# Shaping a minibinder interface against ArsR

The target is ArsR, an arsenic-responsive bacterial transcriptional repressor.

Target sequence: MQKFLTIISAINDESRVLILHHLLRYKELCVCDLQELLNMGQSRLSRHLKILKDAGFLYVKRKGTWAYYGINNELLKLHSDLFENIKNLDIDNIVLEQNTCENDK

The site is mostly helical. One side is formed by target F4, L5 and I8, followed by N12 in a loop, and the other by target K77, L78, D81, L82 and N85. The 82-residue minibinder faces it with helices 2 and 4.

Starting binder: SLKEEFMALMEKYFGKDNLGKLMAAAALFNILQKEGLSEEILRELYNEVERVAKEAKKKGESKDELLEKIAMIFEKYYEENQ

Modelled complex:
């Protein structure tokens, strides 16, 4: 079971909160979509995603050569409470019109 | 309001530019309000956080150490409501 401090530490970063906010809105995103939405390099993004996954916020699944991330299906009450706060953040609405994790076509 | 006072306290000790810590603090406070803790209990939490923050500043503790101590205070109140 993740400890309270591990979970709180995972959201002690503006980028990680934004990742969670986008995943609440779009449900499941590939790493390419997240890189574009956050204007973030792969190395930094991968570190943030690992921290969030290890804290119990995210699942990962692989579709072909791409990793897809979504909100974990088995959340602790603390995770759910934090998500309620995160979904209400006043962030400029960014519409992701299509999944951009396509092969080079 | 007490939330506004708490956020002002966090800005005093974390700085307005430390958005990650300020967002974490805001989420923690909102969670306890949602749990239905009374204003009196939340005031006790505020006073405890203020005392810990003053001591951390005197000792030169890092902002990461301070957030950890604040989270431990919140954990205490959160667990009492489970």
């Amino acid at each position: 079971m993740q400890k309270f401090l591990t979970i709180i530490s995972a959201i002690n970063d503006e980028s990680r909160v934004l990742i969670l906010h986008h995943l609440l809105r779009y449900k499941e995103l590939c790493v390419c979509d997240l890189q574009e939405l956050l204007n973030m390099g792969q190395s930094r993004l991968s570190r943030h995603l690992k921290i969030l996954k290890d804290a119990g916020f995210l699942y990962v699944k692989r579709k072909g050569t791409w990793a897809y991330y979504g909100i974990n299906n088995e959340l602790l009450k603390l995770h759910s409470d934090l998500f309620e706060n995160i979904k209400n953040l006043d962030i400029d609405n960014i519409v992701l019109e299509q999944n951009t994790c396509e092969n080079d076509k | 309001s007490l939330k506004e006072e708490f956020m002002a306290l966090m800005e005093k000790y974390f700085g307005k530019d430390n958005l990650g810590k300020l967002m974490a603090a805001a989420a923690l406070f909102n969670i306890l309000q949602k749990e239905g803790l009374s204003e009196e209990i939340l005031r006790e939490l505020y006073n405890e956080v203020e005392r810990v923050a003053k001591e951390a500043k005197k000792k030169g503790e890092s902002k990461d150490e301070l957030l950890e101590k604040i989270a431990m205070i919140f954990e205490k109140y959160y667990e009492e409501n489970q």

The structures here are computed, so read every effect on binding as a prediction rather than a measurement. Each candidate is compared with the working design, the best up to that point. Target residues are always marked as such; all others are the binder's.

## 1. I31->T

Judged against the starting binder, the I31->T variant's predicted hold on the target is firmer. On helix 2, I31 lies against target D81 and L82. Threonine instead meets target L78 and hydrogen-bonds to target D81, which plausibly suits that acidic neighbor better. The pose also shifts: A71 reaches target I8 and E35 settles against target K77, while L19 leaves target E14 and M72 leaves target L5. The gain may therefore not be purely local. T31 is carried forward.

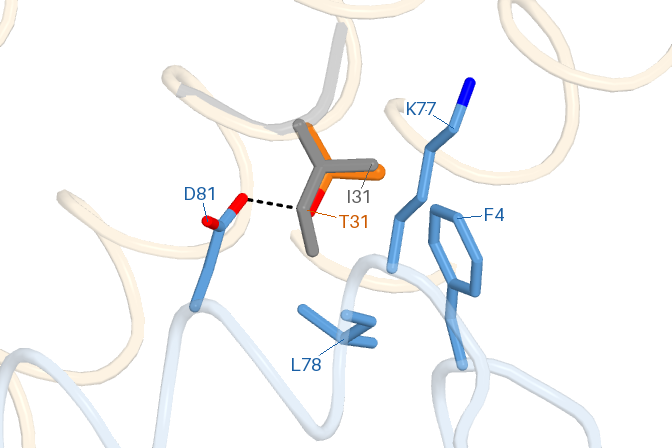
I31->T near target F4, K77, L78 and D81, with the old binder laid onto the new pose (old side chain gray, new orange, target residues blue). In every panel, a dashed line is a polar contact in that particular model; some don't hold up in repeat predictions, and the text doesn't count them.

## 2. L67->H

The binder with L67->H is expected to bind far less avidly than the working design. L67, on helix 4, rests against target I8 and N12, and with histidine the binder cannot be placed reliably. A polar ring is probably a poor substitute for leucine's hydrophobic packing. L67 stays.

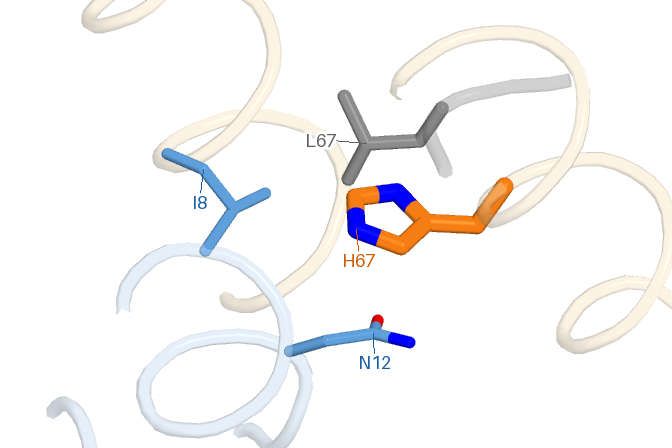
L67->H beside target I8 and N12.

## 3. F74->H

Following F74->H, the binder is predicted to bind about as tightly as the working design. Either ring at this helix 4 position contacts target F4, suggesting that a similarly sized aromatic can stand in. M72 picks up target L5, and E75 reaches target Q2 and the backbone of target K3, without net benefit. The edit is not kept.

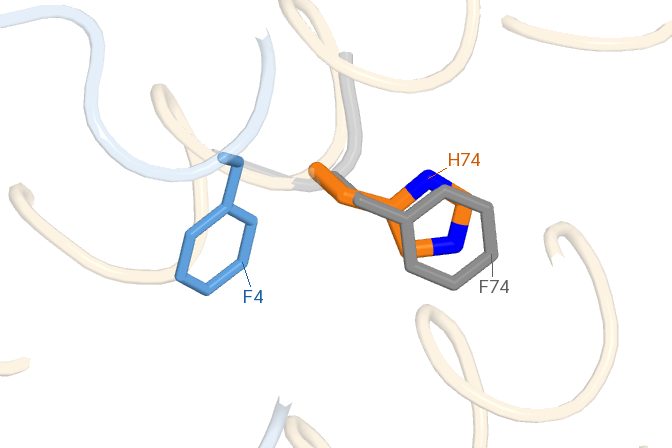
F74->H beside target F4.

## 4. F74->L

What F74->L does, basically, is reduce predicted binding. Leucine only grazes target F4, which phenylalanine and histidine both sit against. A flat ring's shape and reach seem to matter more here than hydrophobicity alone. F74 stays.

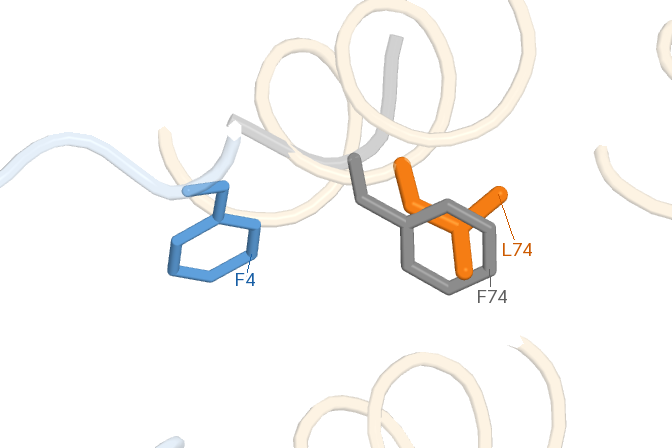
F74->L with target F4.

## 5. A24->T

With A24->T, modelled binding drops sharply. A24 on helix 2 sits against target I8, and the threonine variant has no dependable binding arrangement. The likely problem is space: a beta-branched side chain adds bulk right beside the backbone, where the helices approach closely. Alanine is retained.

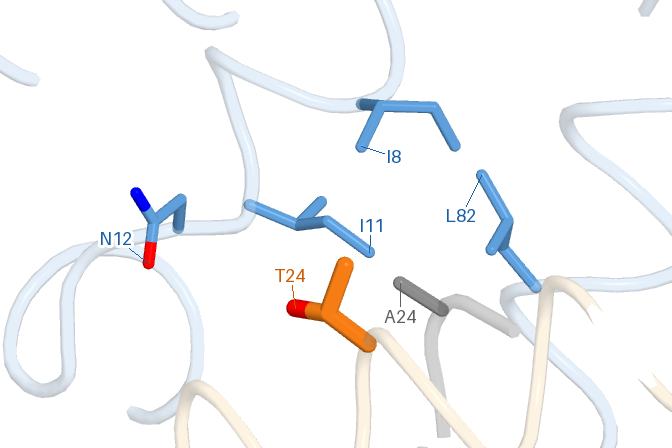
A24->T among target I8, I11, N12 and L82.

## 6. M23->W

M23->W may render the binder far less potent at binding than the working design, by prediction. M23 on helix 2 lies along target N85, I86 and L89, with a backbone hydrogen bond to target N85. Tryptophan leaves the binder's placement uncertain, perhaps because its large, rigid ring cannot fit that space. M23 stays.

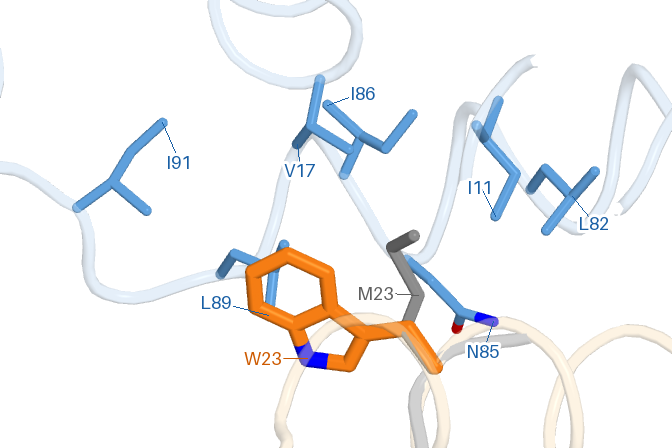
M23->W laid onto the earlier design's pose, with target I11, V17, L82, N85, I86, L89 and I91.

## 7. D64->Q

Against the working design, the D64->Q variant's computed hold is looser. Both residues hydrogen-bond from helix 4 to target N12, but with glutamine, nearby L67 loses its contact with that asparagine. The longer, neutral side chain may preserve the bond at the expense of the packing around it. D64 is retained.

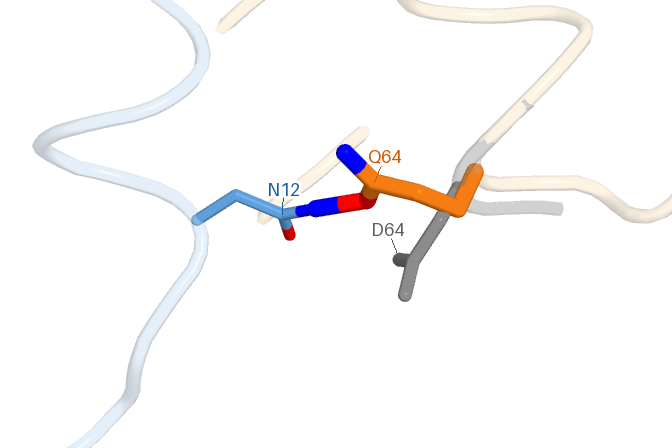
D64->Q next to target N12.

## 8. M23->I

The binder with M23->I should, as modelled, bind about as avidly as the working design. Isoleucine still touches target N85 and L89, though the contact with target I86 and the backbone hydrogen bond disappear. The position appears to tolerate another medium-sized hydrophobic residue. With nothing gained, M23 stays.

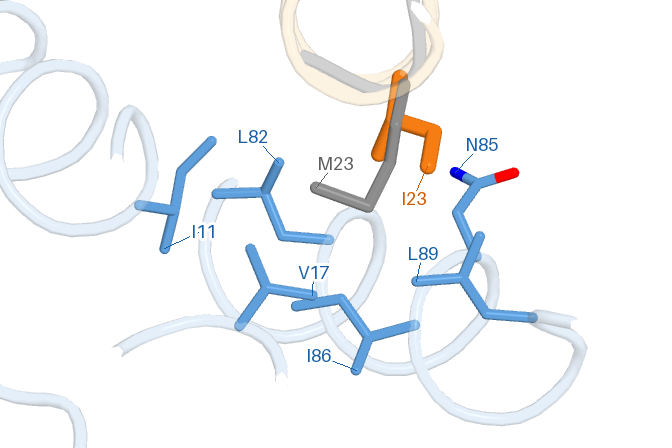
M23->I among target I11, V17, L82, N85, I86 and L89.

## 9. A71->K

Following A71->K, the binder is predicted to bind much less tightly. A71 on helix 4 is tucked against target I8, and no convincing complex emerges with lysine. A long, charged side chain would probably crowd this hydrophobic patch and be costly to bury. The edit is dropped.

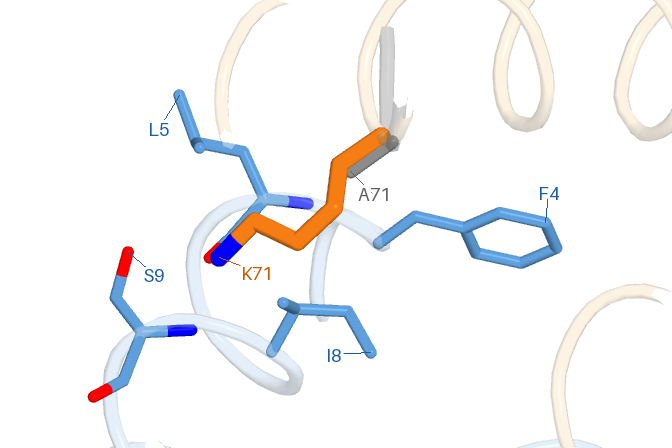
A71->K laid onto the earlier design's pose, with target F4, L5, I8 and S9.

## 10. K21->T

What K21->T does is cut predicted binding severely. K21 on helix 2 hydrogen-bonds to target N12, whereas the threonine variant has no well-defined bound position. Threonine is shorter and less favorable in a helix, so it may disturb the geometry behind that bond. K21 stays.

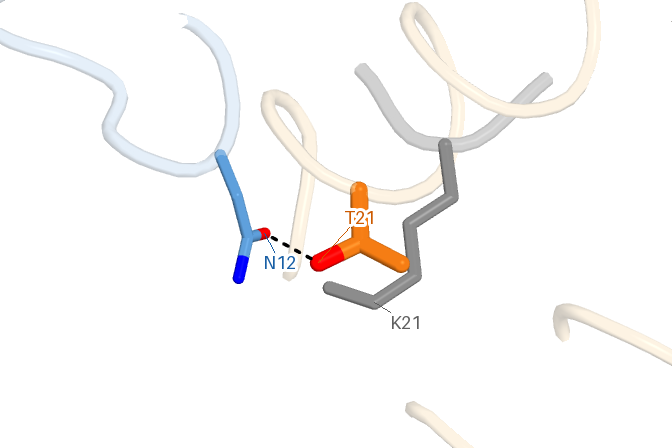
K21->T beside target N12.

## 11. A26->R

With A26->R, modelled binding rises sharply. Direct contacts do not explain it, since both residues only brush target N85 from helix 2. Elsewhere, M23 gains target L82, and N30 now rests against and hydrogen-bonds to target D81, while T31 loses a hydrogen bond to it. Arginine's positive charge might complement the acidic stretch around target D81 and E84, although it forms no salt bridge. R26 joins T31 in the working design.

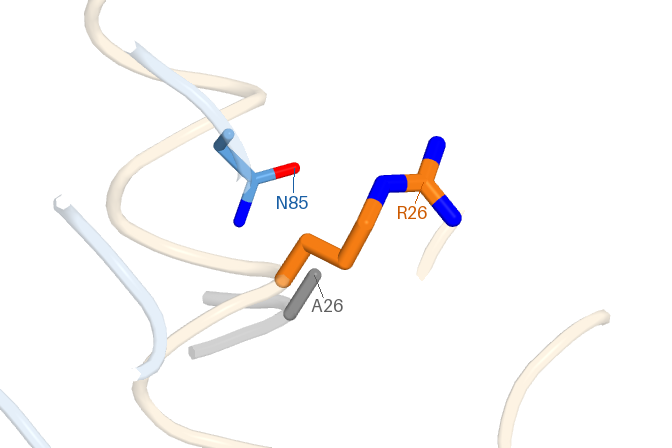
A26->R near target N85.

## 12. L28->I

L28->I is predicted to render the binder far less potent at binding the target. L28 on helix 2 spans target F4, I8 and L78, linking both sides of the site. Isoleucine loses target L78 and the pose moves. A24 leaves target I8, and M23 trades target L82 and N85 for target L89. New contacts from N30 to target N85 and T31 to target D81 do not compensate. Because the two side chains are isomers, branching is the likely issue. L28 stays.

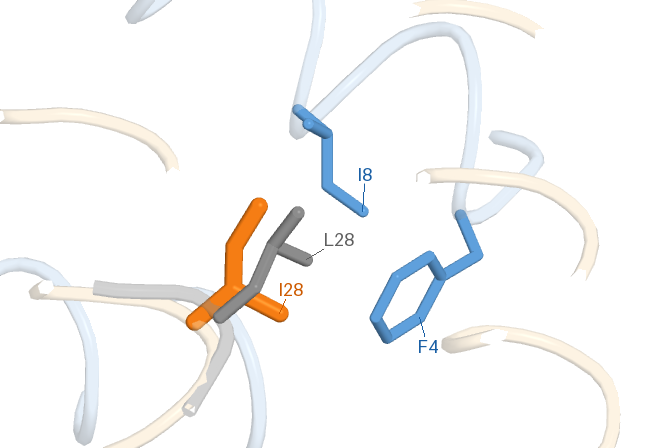
L28->I with target F4 and I8, the old binder laid onto the new pose.

## 13. R26->N

Judged against the working design, the R26->N variant's predicted hold is looser. Asparagine actually hydrogen-bonds to target N85, which arginine hardly reaches, so again the contacts do not account for the result. Arginine's charge or greater helix propensity may be worth more than that bond. R26 is retained.

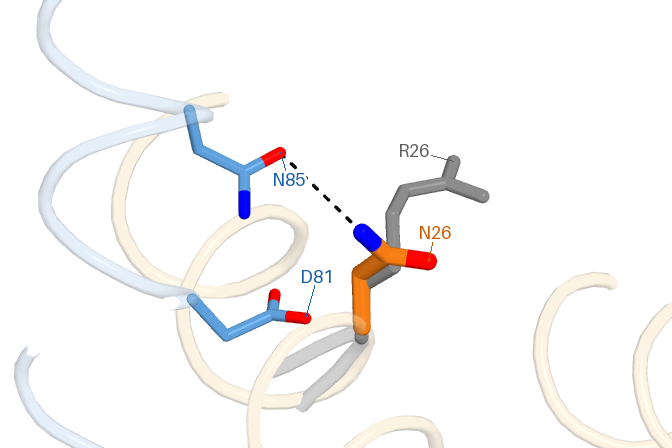
R26->N near target D81 and N85.

## 14. G20->I

The binder with G20->I is expected to bind more avidly than the working design. G20 on helix 2 has no consistent partner, while isoleucine reaches target I11, N12, E14 and V17. A71 also gains target L5. The benefit probably comes from covering a partly hydrophobic surface that glycine leaves open. I20 is carried forward with R26 and T31.

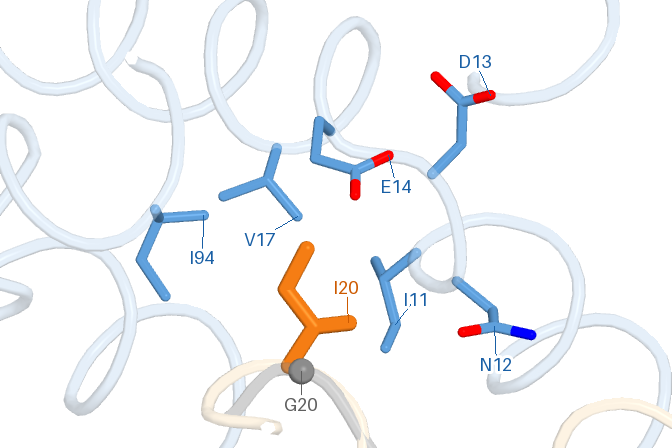
G20->I among target I11, N12, D13, E14, V17 and I94.

## 15. F74->W

Following F74->W, the binder is predicted to bind less tightly. Tryptophan meets target F4 just as phenylalanine does, so the contacts give no clear cause. Taken with histidine and leucine, the result suggests a preference for a compact aromatic ring. F74 stays.

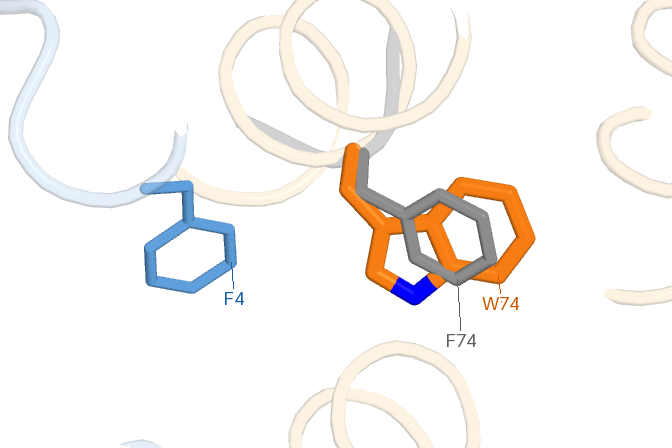
F74->W next to target F4.

## 16. E35->D

What E35->D does, basically, is leave predicted binding about where it was. E35 on helix 2 both lies against target K77 and forms a salt bridge with it. The shorter aspartate keeps only the salt bridge, so the extra packing seems to add little. The edit is not kept.

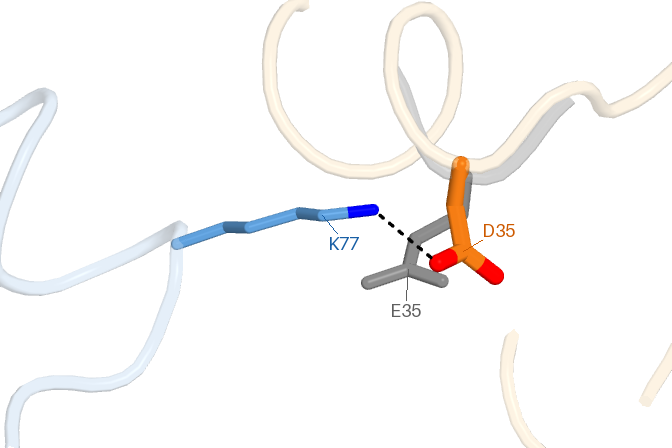
E35->D beside target K77.

## 17. Y78->Q

With Y78->Q, modelled binding holds roughly steady. Glutamine preserves tyrosine's contact from helix 4 to target F4. T31 also gains target F4, while E35 loses its salt bridge to target K77. These changes may offset each other, and a ring appears unnecessary at this position. Y78 remains in the working design.

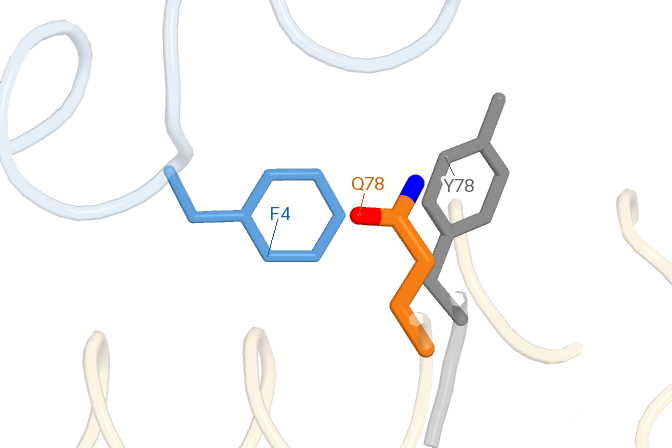
Y78->Q with target F4.

## 18. E68->Q

E68->Q is expected to leave the binder about as potent at binding as the working design. Both side chains lean on target L5 from helix 4, so the contact probably depends on their shared shape rather than on charge. E68 stays.

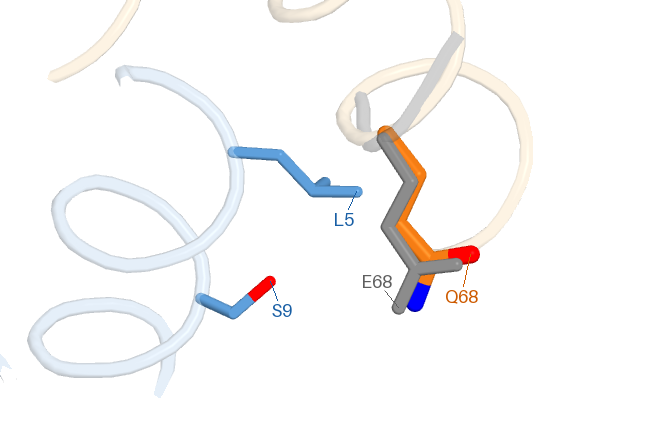
E68->Q near target L5 and S9.

## The best design and what ArsR wants

The best design is candidate 14, carrying G20->I + A26->R + I31->T. It is predicted to bind far better than the start, and its interface is modelled with confidence.

Final binder: SLKEEFMALMEKYFGKDNLIKLMAARALFNTLQKEGLSEEILRELYNEVERVAKEAKKKGESKDELLEKIAMIFEKYYEENQ

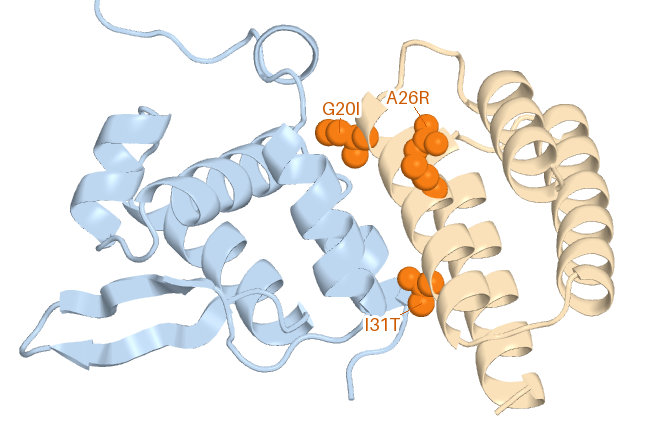
The final complex, with the target pale blue, the binder pale orange and side chains that differ from the start as orange spheres.

The predictions favor a closely fitted hydrophobic center over target F4, I8 and L78. That means leucine at binder positions 28 and 67, small alanines at 24 and 71, and a compact aromatic at 74. Isoleucine at 20 extends the interface toward target I11 and V17, and either methionine or isoleucine serves at 23.

Around that center, they favor K21 and D64 as hydrogen-bond partners for target N12, with N30, T31 and K34 near target D81. Arginine is preferred at 26 despite making little direct contact. Positions 35, 68 and 78 each tolerate the polar replacement tried.

The predictions argue against added bulk at 23, 24, 71 or 74, a polar ring at 67, leucine at 74, and beta-branched replacements at 21 or 28. At this site, even a swap as conservative as leucine to isoleucine can carry a large predicted cost, and an added hydrogen bond does not guarantee a gain.